An arginine near the target's C terminus stands out in this site: the starting antibody Fv meets its charge with glutamates and surrounds its stem with hydrophobic side chains. The target is a Nif11 domain-containing protein from Planktothricoides.

Target sequence: MVSTNNWGITNETKEMFKHRVNPIVEHFLSTDTLFENLNRDEMIEVMVDAFSKNFSAEQLENMSDETLTAKIRSVLGLEALSHLFDDWTPEQIAEYEAAVKDVRRTW

Starting Fv: VH: QVQLVQSGAEVKKPGASVKVSCKASGYTSLIYFMQWVRQAPGQGLEWMGEILWRTGKTEYTENFKDRVTMTRDTSTSTVYMELSSLRSEDTAVYYCAREDLDPRLLPPEVVWGQGTLVTVSS VL: DIQMTQSPSSLSASVGDRVTITCGASENIYSALNWYQQKPGKAPKLLIYGASNLADGVPSRFSGSGSGTDFTLTISSLQPEDFATYYCQNTWSDVLTFGQGTKVEIK

A model of the two together, with the target as the first chain:
């Protein structure tokens, strides 16, 4: 029997989600310099993994594009900032701290 | 899997300070808050504050901000909570709790330490 | 700080009963709410995150609902091992306040 998150068992379900997510991720990566070092295909797989663990296919179908976009944005923000190293500026520190709290709030 | 081991029980007199440690092991994520929560005998959970592992940024409740200090030691993967000017009403079990917010490990995971009993008596 | 108010403060119920616990926030916390279970002498255990998402390993008889300021934890068929105290926690603000707790006793 399929798990509570149905789309984890078929490539078809996974590809339908990727189709919806892909333009959102591409938009952010192309328009925001914060994300310039992120790999698109890797980020799409990160989104597939996170959403499949947290939501059923029905929940995703009922999720507005606005809500989906906000959740994707919060994950991208934290991914972009998780790789920063010891030479952080005060601005980068503040951005990291805000991004972590944004993930807490939206997930 | 992540485990949190706290320092042992403490008996203190009023006016002293106590420093409780919380050591993490068995994890790869560096994107987490370490929260501190206490529970007096027979009472509910009281959130005291938190420290963001990566930056050391802290948040404290108003009730504790003048008496609590949270720090971390990156070389030992340990977080500390120090509570000063102890009173008898500070007698409680003090828990650390790790909230993991690594995007690659979502959904969120919260792991609790075993608790540290601090007894304040004259 | 956001105040979290649980109701009732305690209840007694029989095995098999449907149990409902409510949690009210003093201001809008959207869906940023956790539910915890705590058994005597043990650390709390996360049951629900983001108001409605079941944490890993938690039995499906537990569910959460609500958004904004009004939230509910439901146990669809109470079991003997569900004797515990339940806490809601705000995760929206910088201070992650707990509700005062609801003690559930099995008749």
């Amino acid at each position: 029997m399929v798990s509570t998150n149905n789309w984890g068992i078929t490539n078809e379900t996974k590809e339908m989600f990727k189709h919806r997510v892909n333009p959102i991720v591409e938009h952010f990566l192309s328009t925001d310099t914060l994300f310039e070092n992120l790999n698109r295909d890797e980020m799409i797989e990160v989104m597939v993994d996170a959403f499949s663990k947290n939501f059923s296919a029905e929940q995703l179908e009922n999720m507005s594009d606005e809500t989906l976009t906000a959740k994707i944005r919060s994950v991208l923000g934290l991914e972009a900032l998780s790789h920063l190293f010891d030479d952080w500026t005060p601005e980068q520190i503040a951005e990291y701290e805000a991004a972590v709290k944004d993930v807490r709030r939206t997930w | 899997q992540v485990q949190l081991v706290q320092s042992g029980a403490e008996v203190k007199k009023p006016g002293a300070s106590v420093k409780v440690s919380c050591k993490a092991s068995g994890y790869t994520s560096l994107i987490y808050f370490m929260q501190w929560v206490r529970q007096a005998p027979g009472q509910g959970l009281e959130w005291m504050g938190e420290i963001l592992w990566r930056t050391g940024k802290t948040e404290y409740t108003e009730n504790f901000k003048d008496r609590v200090t949270m720090t971390r030691d990156t070389s030992t993967s340990t977080v500390y909570m120090e509570l000063s000017s102890l009173r008898s009403e500070d007698t409680a079990v003090y828990y650390c709790a790790r909230e993991d917010l690594d995007p690659r490990l979502l959904p969120p995971e919260v792991v609790w330490g075993q608790g540290t009993l601090v007894t304040v008596s004259s | 700080d956001i105040q979290m108010t649980q109701s009732p403060s305690s209840l007694s119920a029989s095995v098999g009963d449907r149990v409902t616990i409510t949690c009210g926030a003093s201001e809008n916390i959207y869906s940023a709410l956790n539910w915890y279970q705590q058994k005597p002498g043990k650390a709390p255990k996360l049951l629900i995150y983001g108001a409605s998402n079941l944490a890993d390993g938690v039995p499906s008889r537990f569910s959460g609902s609500g958004s904004g300021t009004d939230f509910t934890l439901t146990i669809s068929s109470l079991q003997p091992e569900d004797f515990a105290t339940y806490y809601c926690q705000n995760t929206w603000s910088d201070v992650l306040t707990f509700g005062q707790g609801t003690k559930v006793e099995i008749k």

Every structure and change in binding described here is computed, not measured. Binder residues carry H: for heavy or L: for light, target residues have no prefix, and numbering is sequential along each chain. Each round modifies the incumbent, the best design so far.

Round 1 tries L:N53R in CDR-L2, where the asparagine only grazes F55 and W107. Predicted binding is greatly improved, and the swap stays. The arginine hydrogen-bonds to the backbones of N54 and W107, probably thanks to its longer reach.

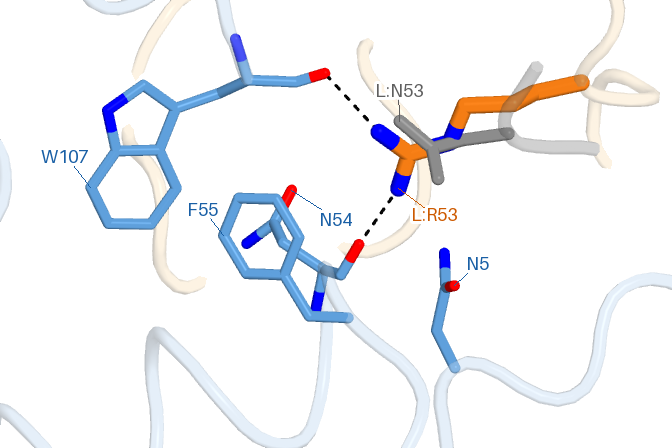
L:N53R beside N54, F55 and W107, with the old side chain gray, the new one orange and target residues blue. Here and below, any dashes link polar atoms that lie close in one sampled model; some don't hold up in repeat predictions, and the text doesn't count them.

Round 2 pairs H:L101Q with L:R53L. The CDR-H3 leucine rests against V100, V103 and R104, while the arginine holds the N54 and W107 backbones. Computed binding goes down sharply. Glutamine trades V103 for a bond to the R104 backbone, and L:L53 makes no steady contact. Losing the arginine's bonds is a likely contributor.

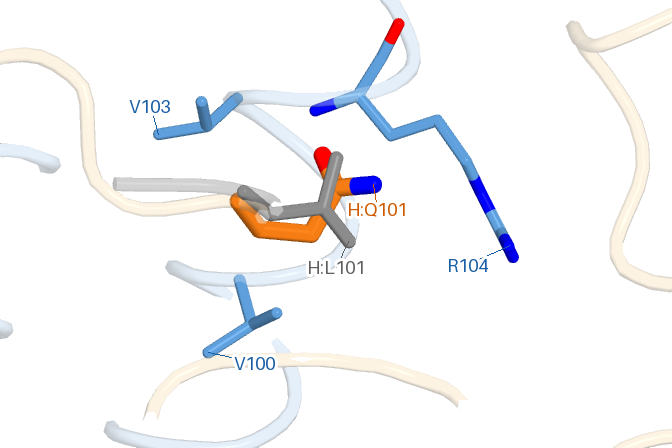
H:L101Q with V100, V103 and R104.

Round 3 combines H:F33Q and H:R104I. The CDR-H1 ring lies against V100 and R104; the CDR-H3 arginine touches A50, salt-bridges E79 and bonds to K53 through its own backbone. The variant scores far below the incumbent. No reliable complex emerges, so neither swap can be singled out.

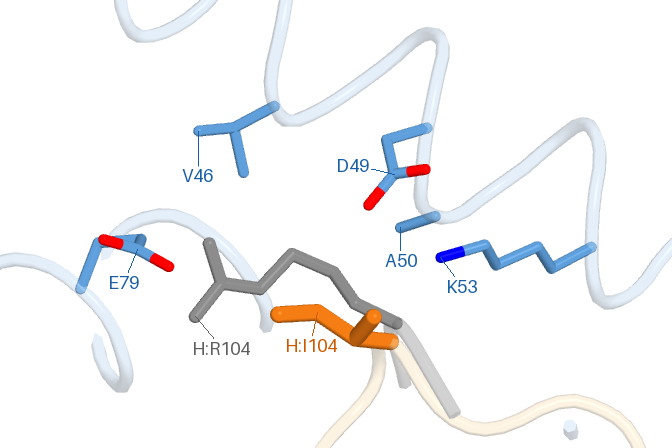
H:R104I overlaid on the earlier pose, near A50, K53 and E79.

Round 4 changes that same arginine with H:R104V and adds L:Y49T, at a framework tyrosine that brushes W107. The modelled interaction gets much weaker. Valine keeps the K53 bond but cannot pair with E79, and threonine finds no lasting partner. The missing charge may explain part of the drop.

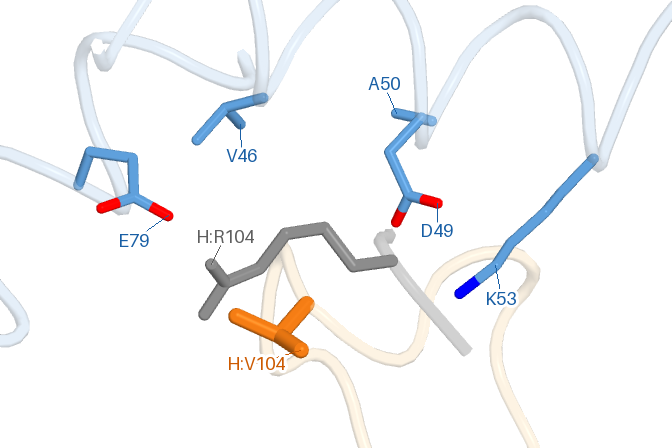
H:R104V among D49, A50, K53 and E79.

Round 5 brings H:F33Y, at the ring against V100 and R104, and H:L106G, at a CDR-H3 leucine leaning on K53. The pair is predicted to bind better and is carried forward. Tyrosine keeps the ring's contacts, glycine merely skims K53 and N54, and H:R104 gains V75 and L78. Perhaps glycine lets the loop resettle, though neither swap is tested alone.

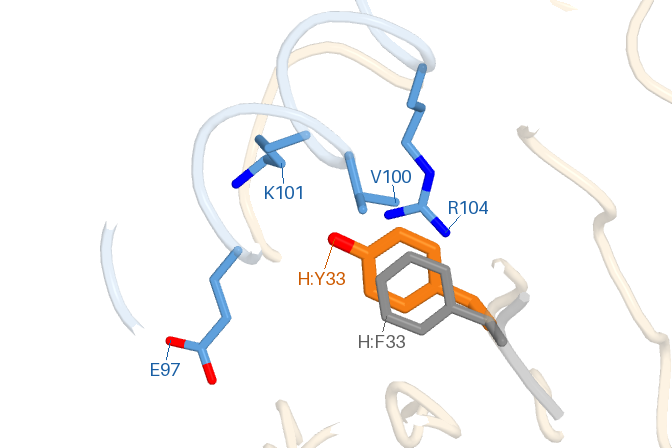
H:F33Y with E97, V100, K101 and R104.

Round 6 tests H:R54I in CDR-H2, where arginine lies along W88 and Y96 and bonds to the H83 backbone. Predicted binding is reduced. Isoleucine touches F85 and Y96 but loses W88 and the hydrogen bond, suggesting that hydrophobic contact alone is insufficient here.

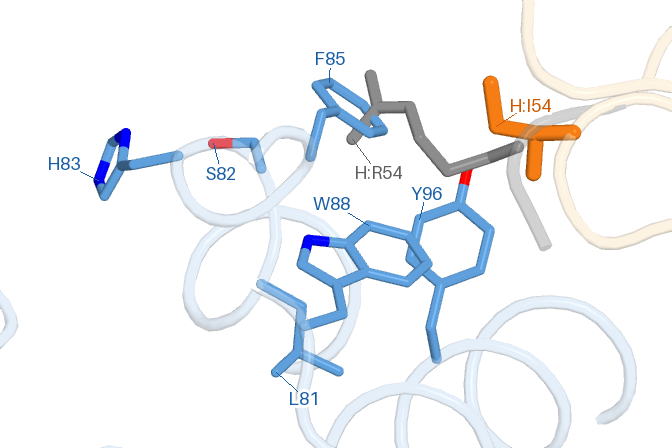
H:R54I near H83, F85, W88 and Y96.

Round 7 joins H:R104L to L:A32V. The arginine now contacts V46, K53, V75, L78 and E79, and the CDR-L1 alanine touches R105. Computed binding goes down. Valine still meets R105, while leucine shifts to D49 and A50, keeping the K53 bond. The lost E79 salt bridge is again a plausible cost.

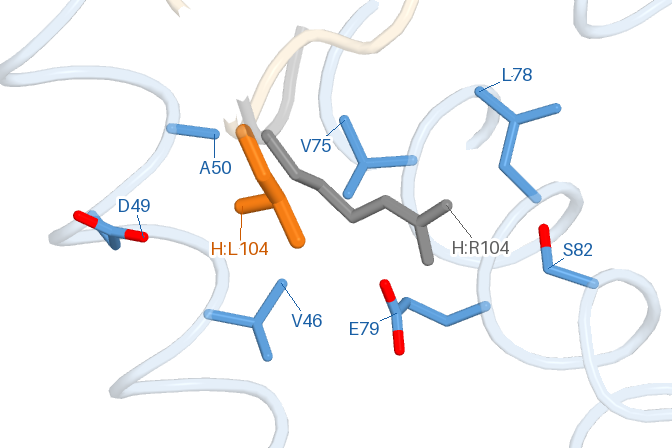
H:R104L among V46, D49, A50, V75, L78 and E79.

Round 8 makes H:L105R and H:P107G in CDR-H3. Both old residues graze K53, and the proline also grazes N54. The modelled interaction gets stronger, and both swaps join the incumbent. H:R105 stays peripheral, but the glycine backbone bonds to N54, and H:R104 gains a D49 salt bridge while shedding some packing. A freer backbone may allow this rearrangement.

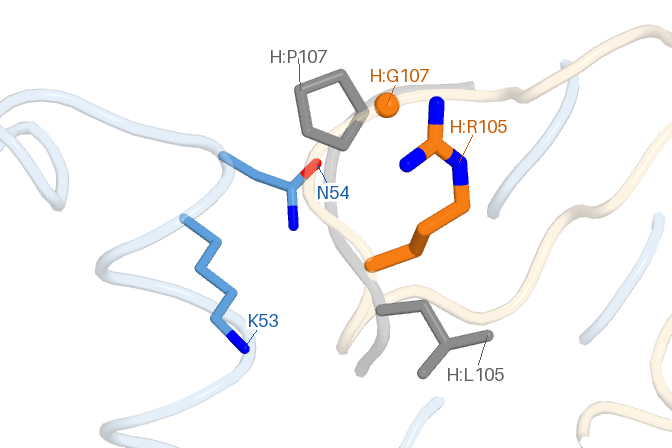
H:P107G and H:L105R beside K53 and N54.

Round 9 tries H:Y33I with H:R104Y. The tyrosine covers V100 and R104, and the arginine pairs with D49 and E79. This variant is predicted to bind far worse. Isoleucine hardly reaches the ring's partners, while H:Y104 touches V46 and V75 and hydrogen-bonds to E79. A neutral donor probably cannot replace a cation between acids, and the lost ring may add to the cost.

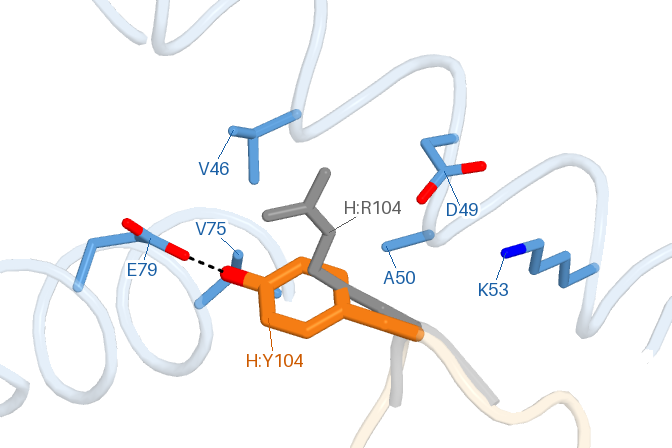
H:R104Y with V46, D49, V75 and E79.

Round 10 introduces L:R53K, where arginine currently bonds to the N54 backbone and touches F55. Predicted binding is essentially unchanged, so arginine remains. Lysine bonds to the N54 and W107 backbones, suggesting that either long, positive donor serves.

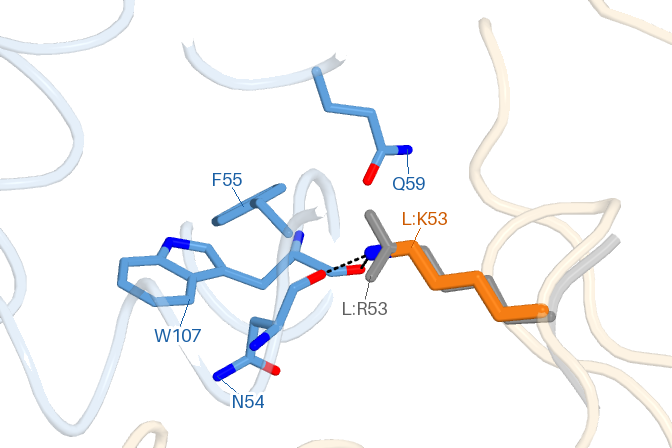
L:R53K near N54, F55, Q59 and W107.

Round 11 combines H:T55S and H:P103I. The CDR-H2 threonine nestles against W88, I93 and Y96 and hydrogen-bonds to E97; the CDR-H3 proline fits against L78, V103 and W107, its backbone bonded to N54. Computed binding falls steeply. The hydrogen bonds survive, but serine touches only E97, and isoleucine exchanges L78 and W107 for A50 and V75. Poorer hydrophobic fit at either position could be responsible.

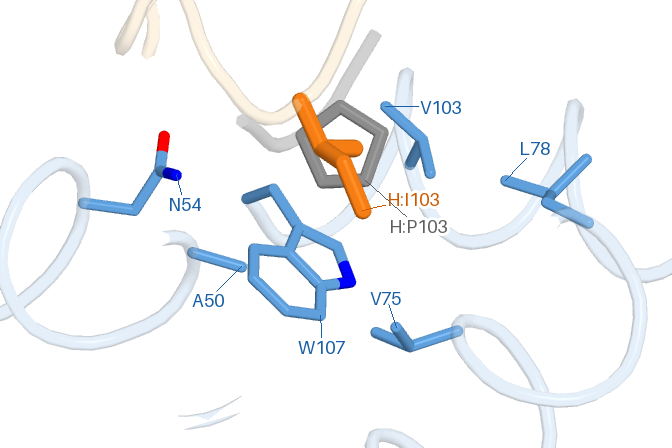
H:P103I among A50, V75, L78, V103 and W107.

Round 12 repeats H:P103I at that proline, now with L:S93N, at a CDR-L3 serine that skims R105. The design scores below the incumbent. Asparagine makes no steady contact, isoleucine again misses L78, and H:R104 loses D49. Together, these rounds suggest that proline helps shape the loop.

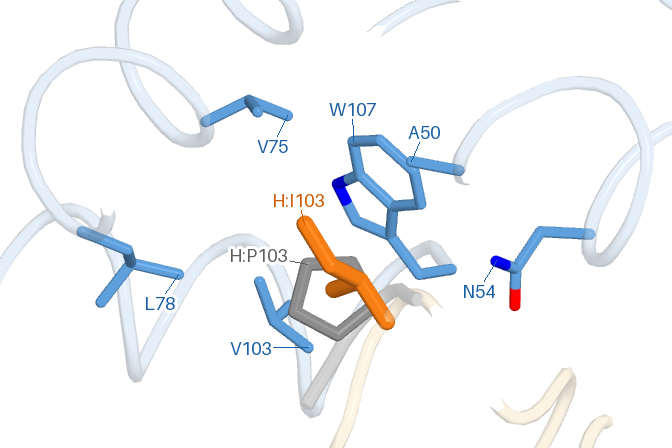
H:P103I with A50, N54, V75, L78, V103 and W107.

Round 13 tests H:R54Y, with the arginine lying along W88 and Y96 and now bonded to the L84 backbone. Predicted binding is greatly reduced. Tyrosine makes the same contacts, so they do not explain the result. Arginine's charge or flexibility may matter.

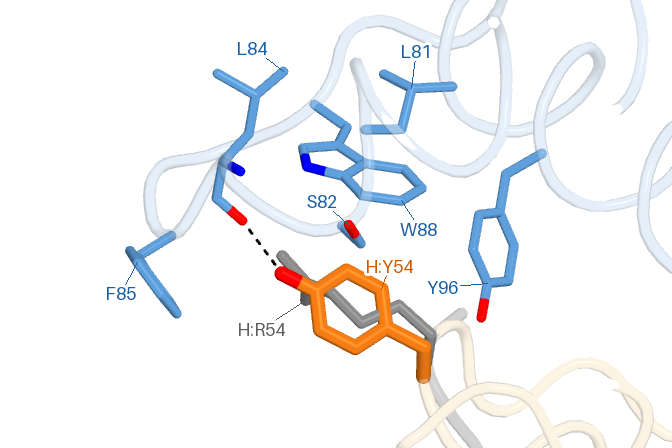
H:R54Y beside L84, W88 and Y96.

Round 14 pairs H:L30M in CDR-H1 with L:L96S in CDR-L3. The first leucine bonds to Y96 through its backbone, and the second touches R104. Computed binding goes up, and both swaps are kept. Methionine preserves the backbone bond and serine lets go of R104, leaving the gain unexplained by contacts.

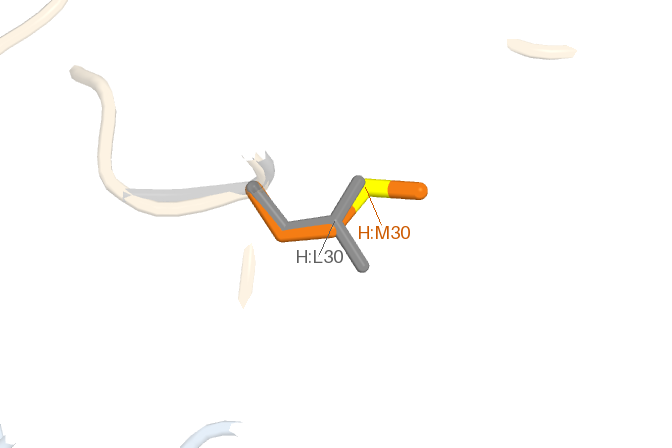
H:L30M, with no target residue near enough to draw.

Round 15 makes H:I31V and H:R54L. The CDR-H1 isoleucine sits against L78 and V100, and the arginine still engages L84, W88 and Y96. The modelled interaction gets weaker. Valine keeps the isoleucine's partners; leucine touches S82, H83, L84, W88 and Y96 without a hydrogen bond, and H:R104 loses its E79 bridge. Earlier rounds make the loss of H:R54 the likelier cause.

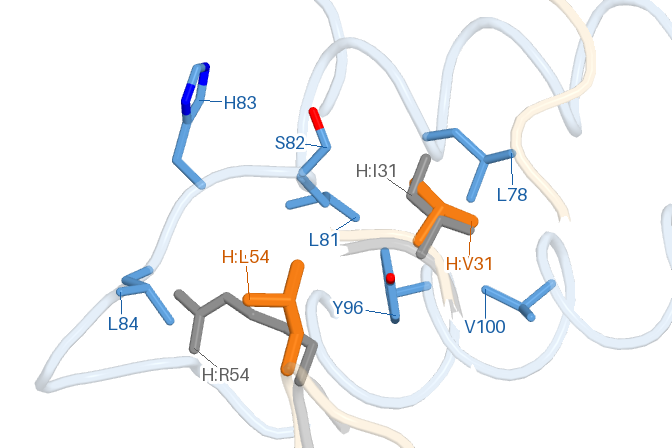
H:R54L and H:I31V near L78, H83, L84, Y96 and V100.

Round 16 combines H:Y33F, at the ring over V100 and R104, with H:P103G, at the proline against L78, V103 and W107. The variant is predicted to bind much worse, and its placement on the target is uncertain. Because earlier incumbents carry phenylalanine, suspicion falls on glycine, which removes both packing and rigidity.

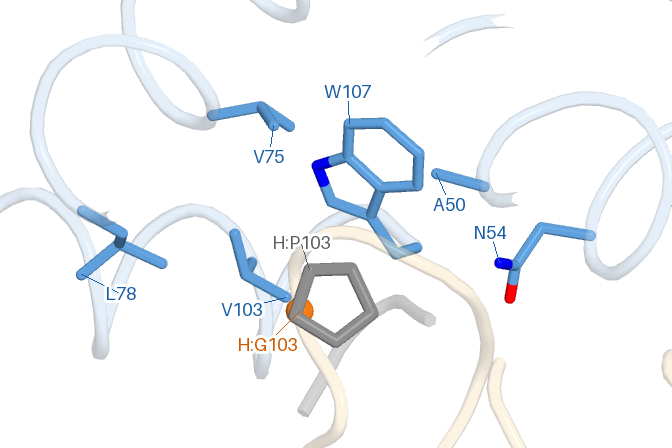
H:P103G with N54, L78, V103 and W107.

Round 17 tries H:E99P with L:R53Q. The CDR-H3 glutamate salt-bridges R104, and the arginine bonds to the N54 backbone. The pair scores far below the incumbent. Glutamine keeps that bond and adds F55 and Q59, whereas proline loses R104. The broken salt bridge is a likely cause, though loop distortion or the lost light-chain charge could contribute.

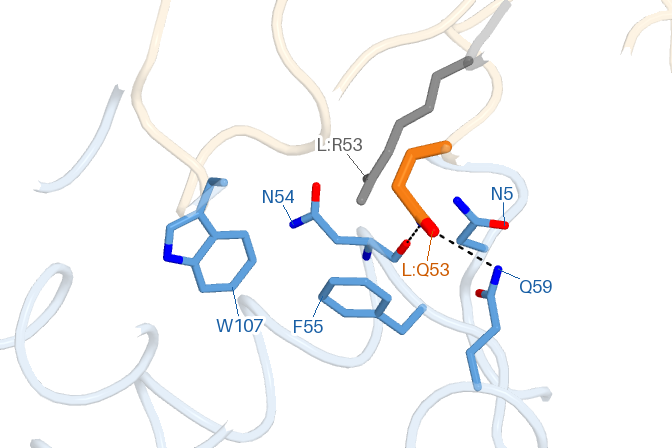
L:R53Q beside N54, F55 and Q59.

The best design is the incumbent from round 14, carrying H:L30M, H:F33Y, H:L105R, H:L106G, H:P107G, L:N53R and L:L96S. It is predicted to bind far better than the start, with a confidently modelled interface.

Final Fv: VH: QVQLVQSGAEVKKPGASVKVSCKASGYTSMIYYMQWVRQAPGQGLEWMGEILWRTGKTEYTENFKDRVTMTRDTSTSTVYMELSSLRSEDTAVYYCAREDLDPRRGGPEVVWGQGTLVTVSS VL: DIQMTQSPSSLSASVGDRVTITCGASENIYSALNWYQQKPGKAPKLLIYGASRLADGVPSRFSGSGSGTDFTLTISSLQPEDFATYYCQNTWSDVSTFGQGTKVEIK

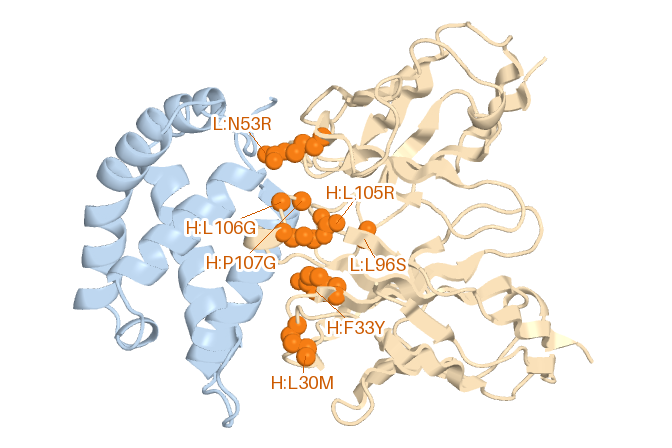
The final complex, with the target pale blue, the binder pale orange and changed side chains as orange spheres.

Against this target, the predictions favor long, positive side chains where they can reach exposed backbone or acids. The clearest cases are arginine or lysine at L:53, beside N54, and arginine at H:54, along W88 and Y96. Arginine at H:104, between D49 and E79, also appears important, although that evidence comes from paired swaps.

Paired swaps likewise favor an aromatic ring at H:33 over V100, threonine at H:55 against W88 and E97, and proline at H:103 against L78 and V103, with glycines further along that loop. The target's R104 stays held by H:E50, H:E99 and H:L101, while L:W92 meets R105 and L:D94 pairs with K101; of these, H:E50, L:W92 and L:D94 are untested.

The predictions disfavor replacing charged partners with hydrophobic or aromatic residues, even where the contacts look preserved, and removing the proline that fits directly against the target.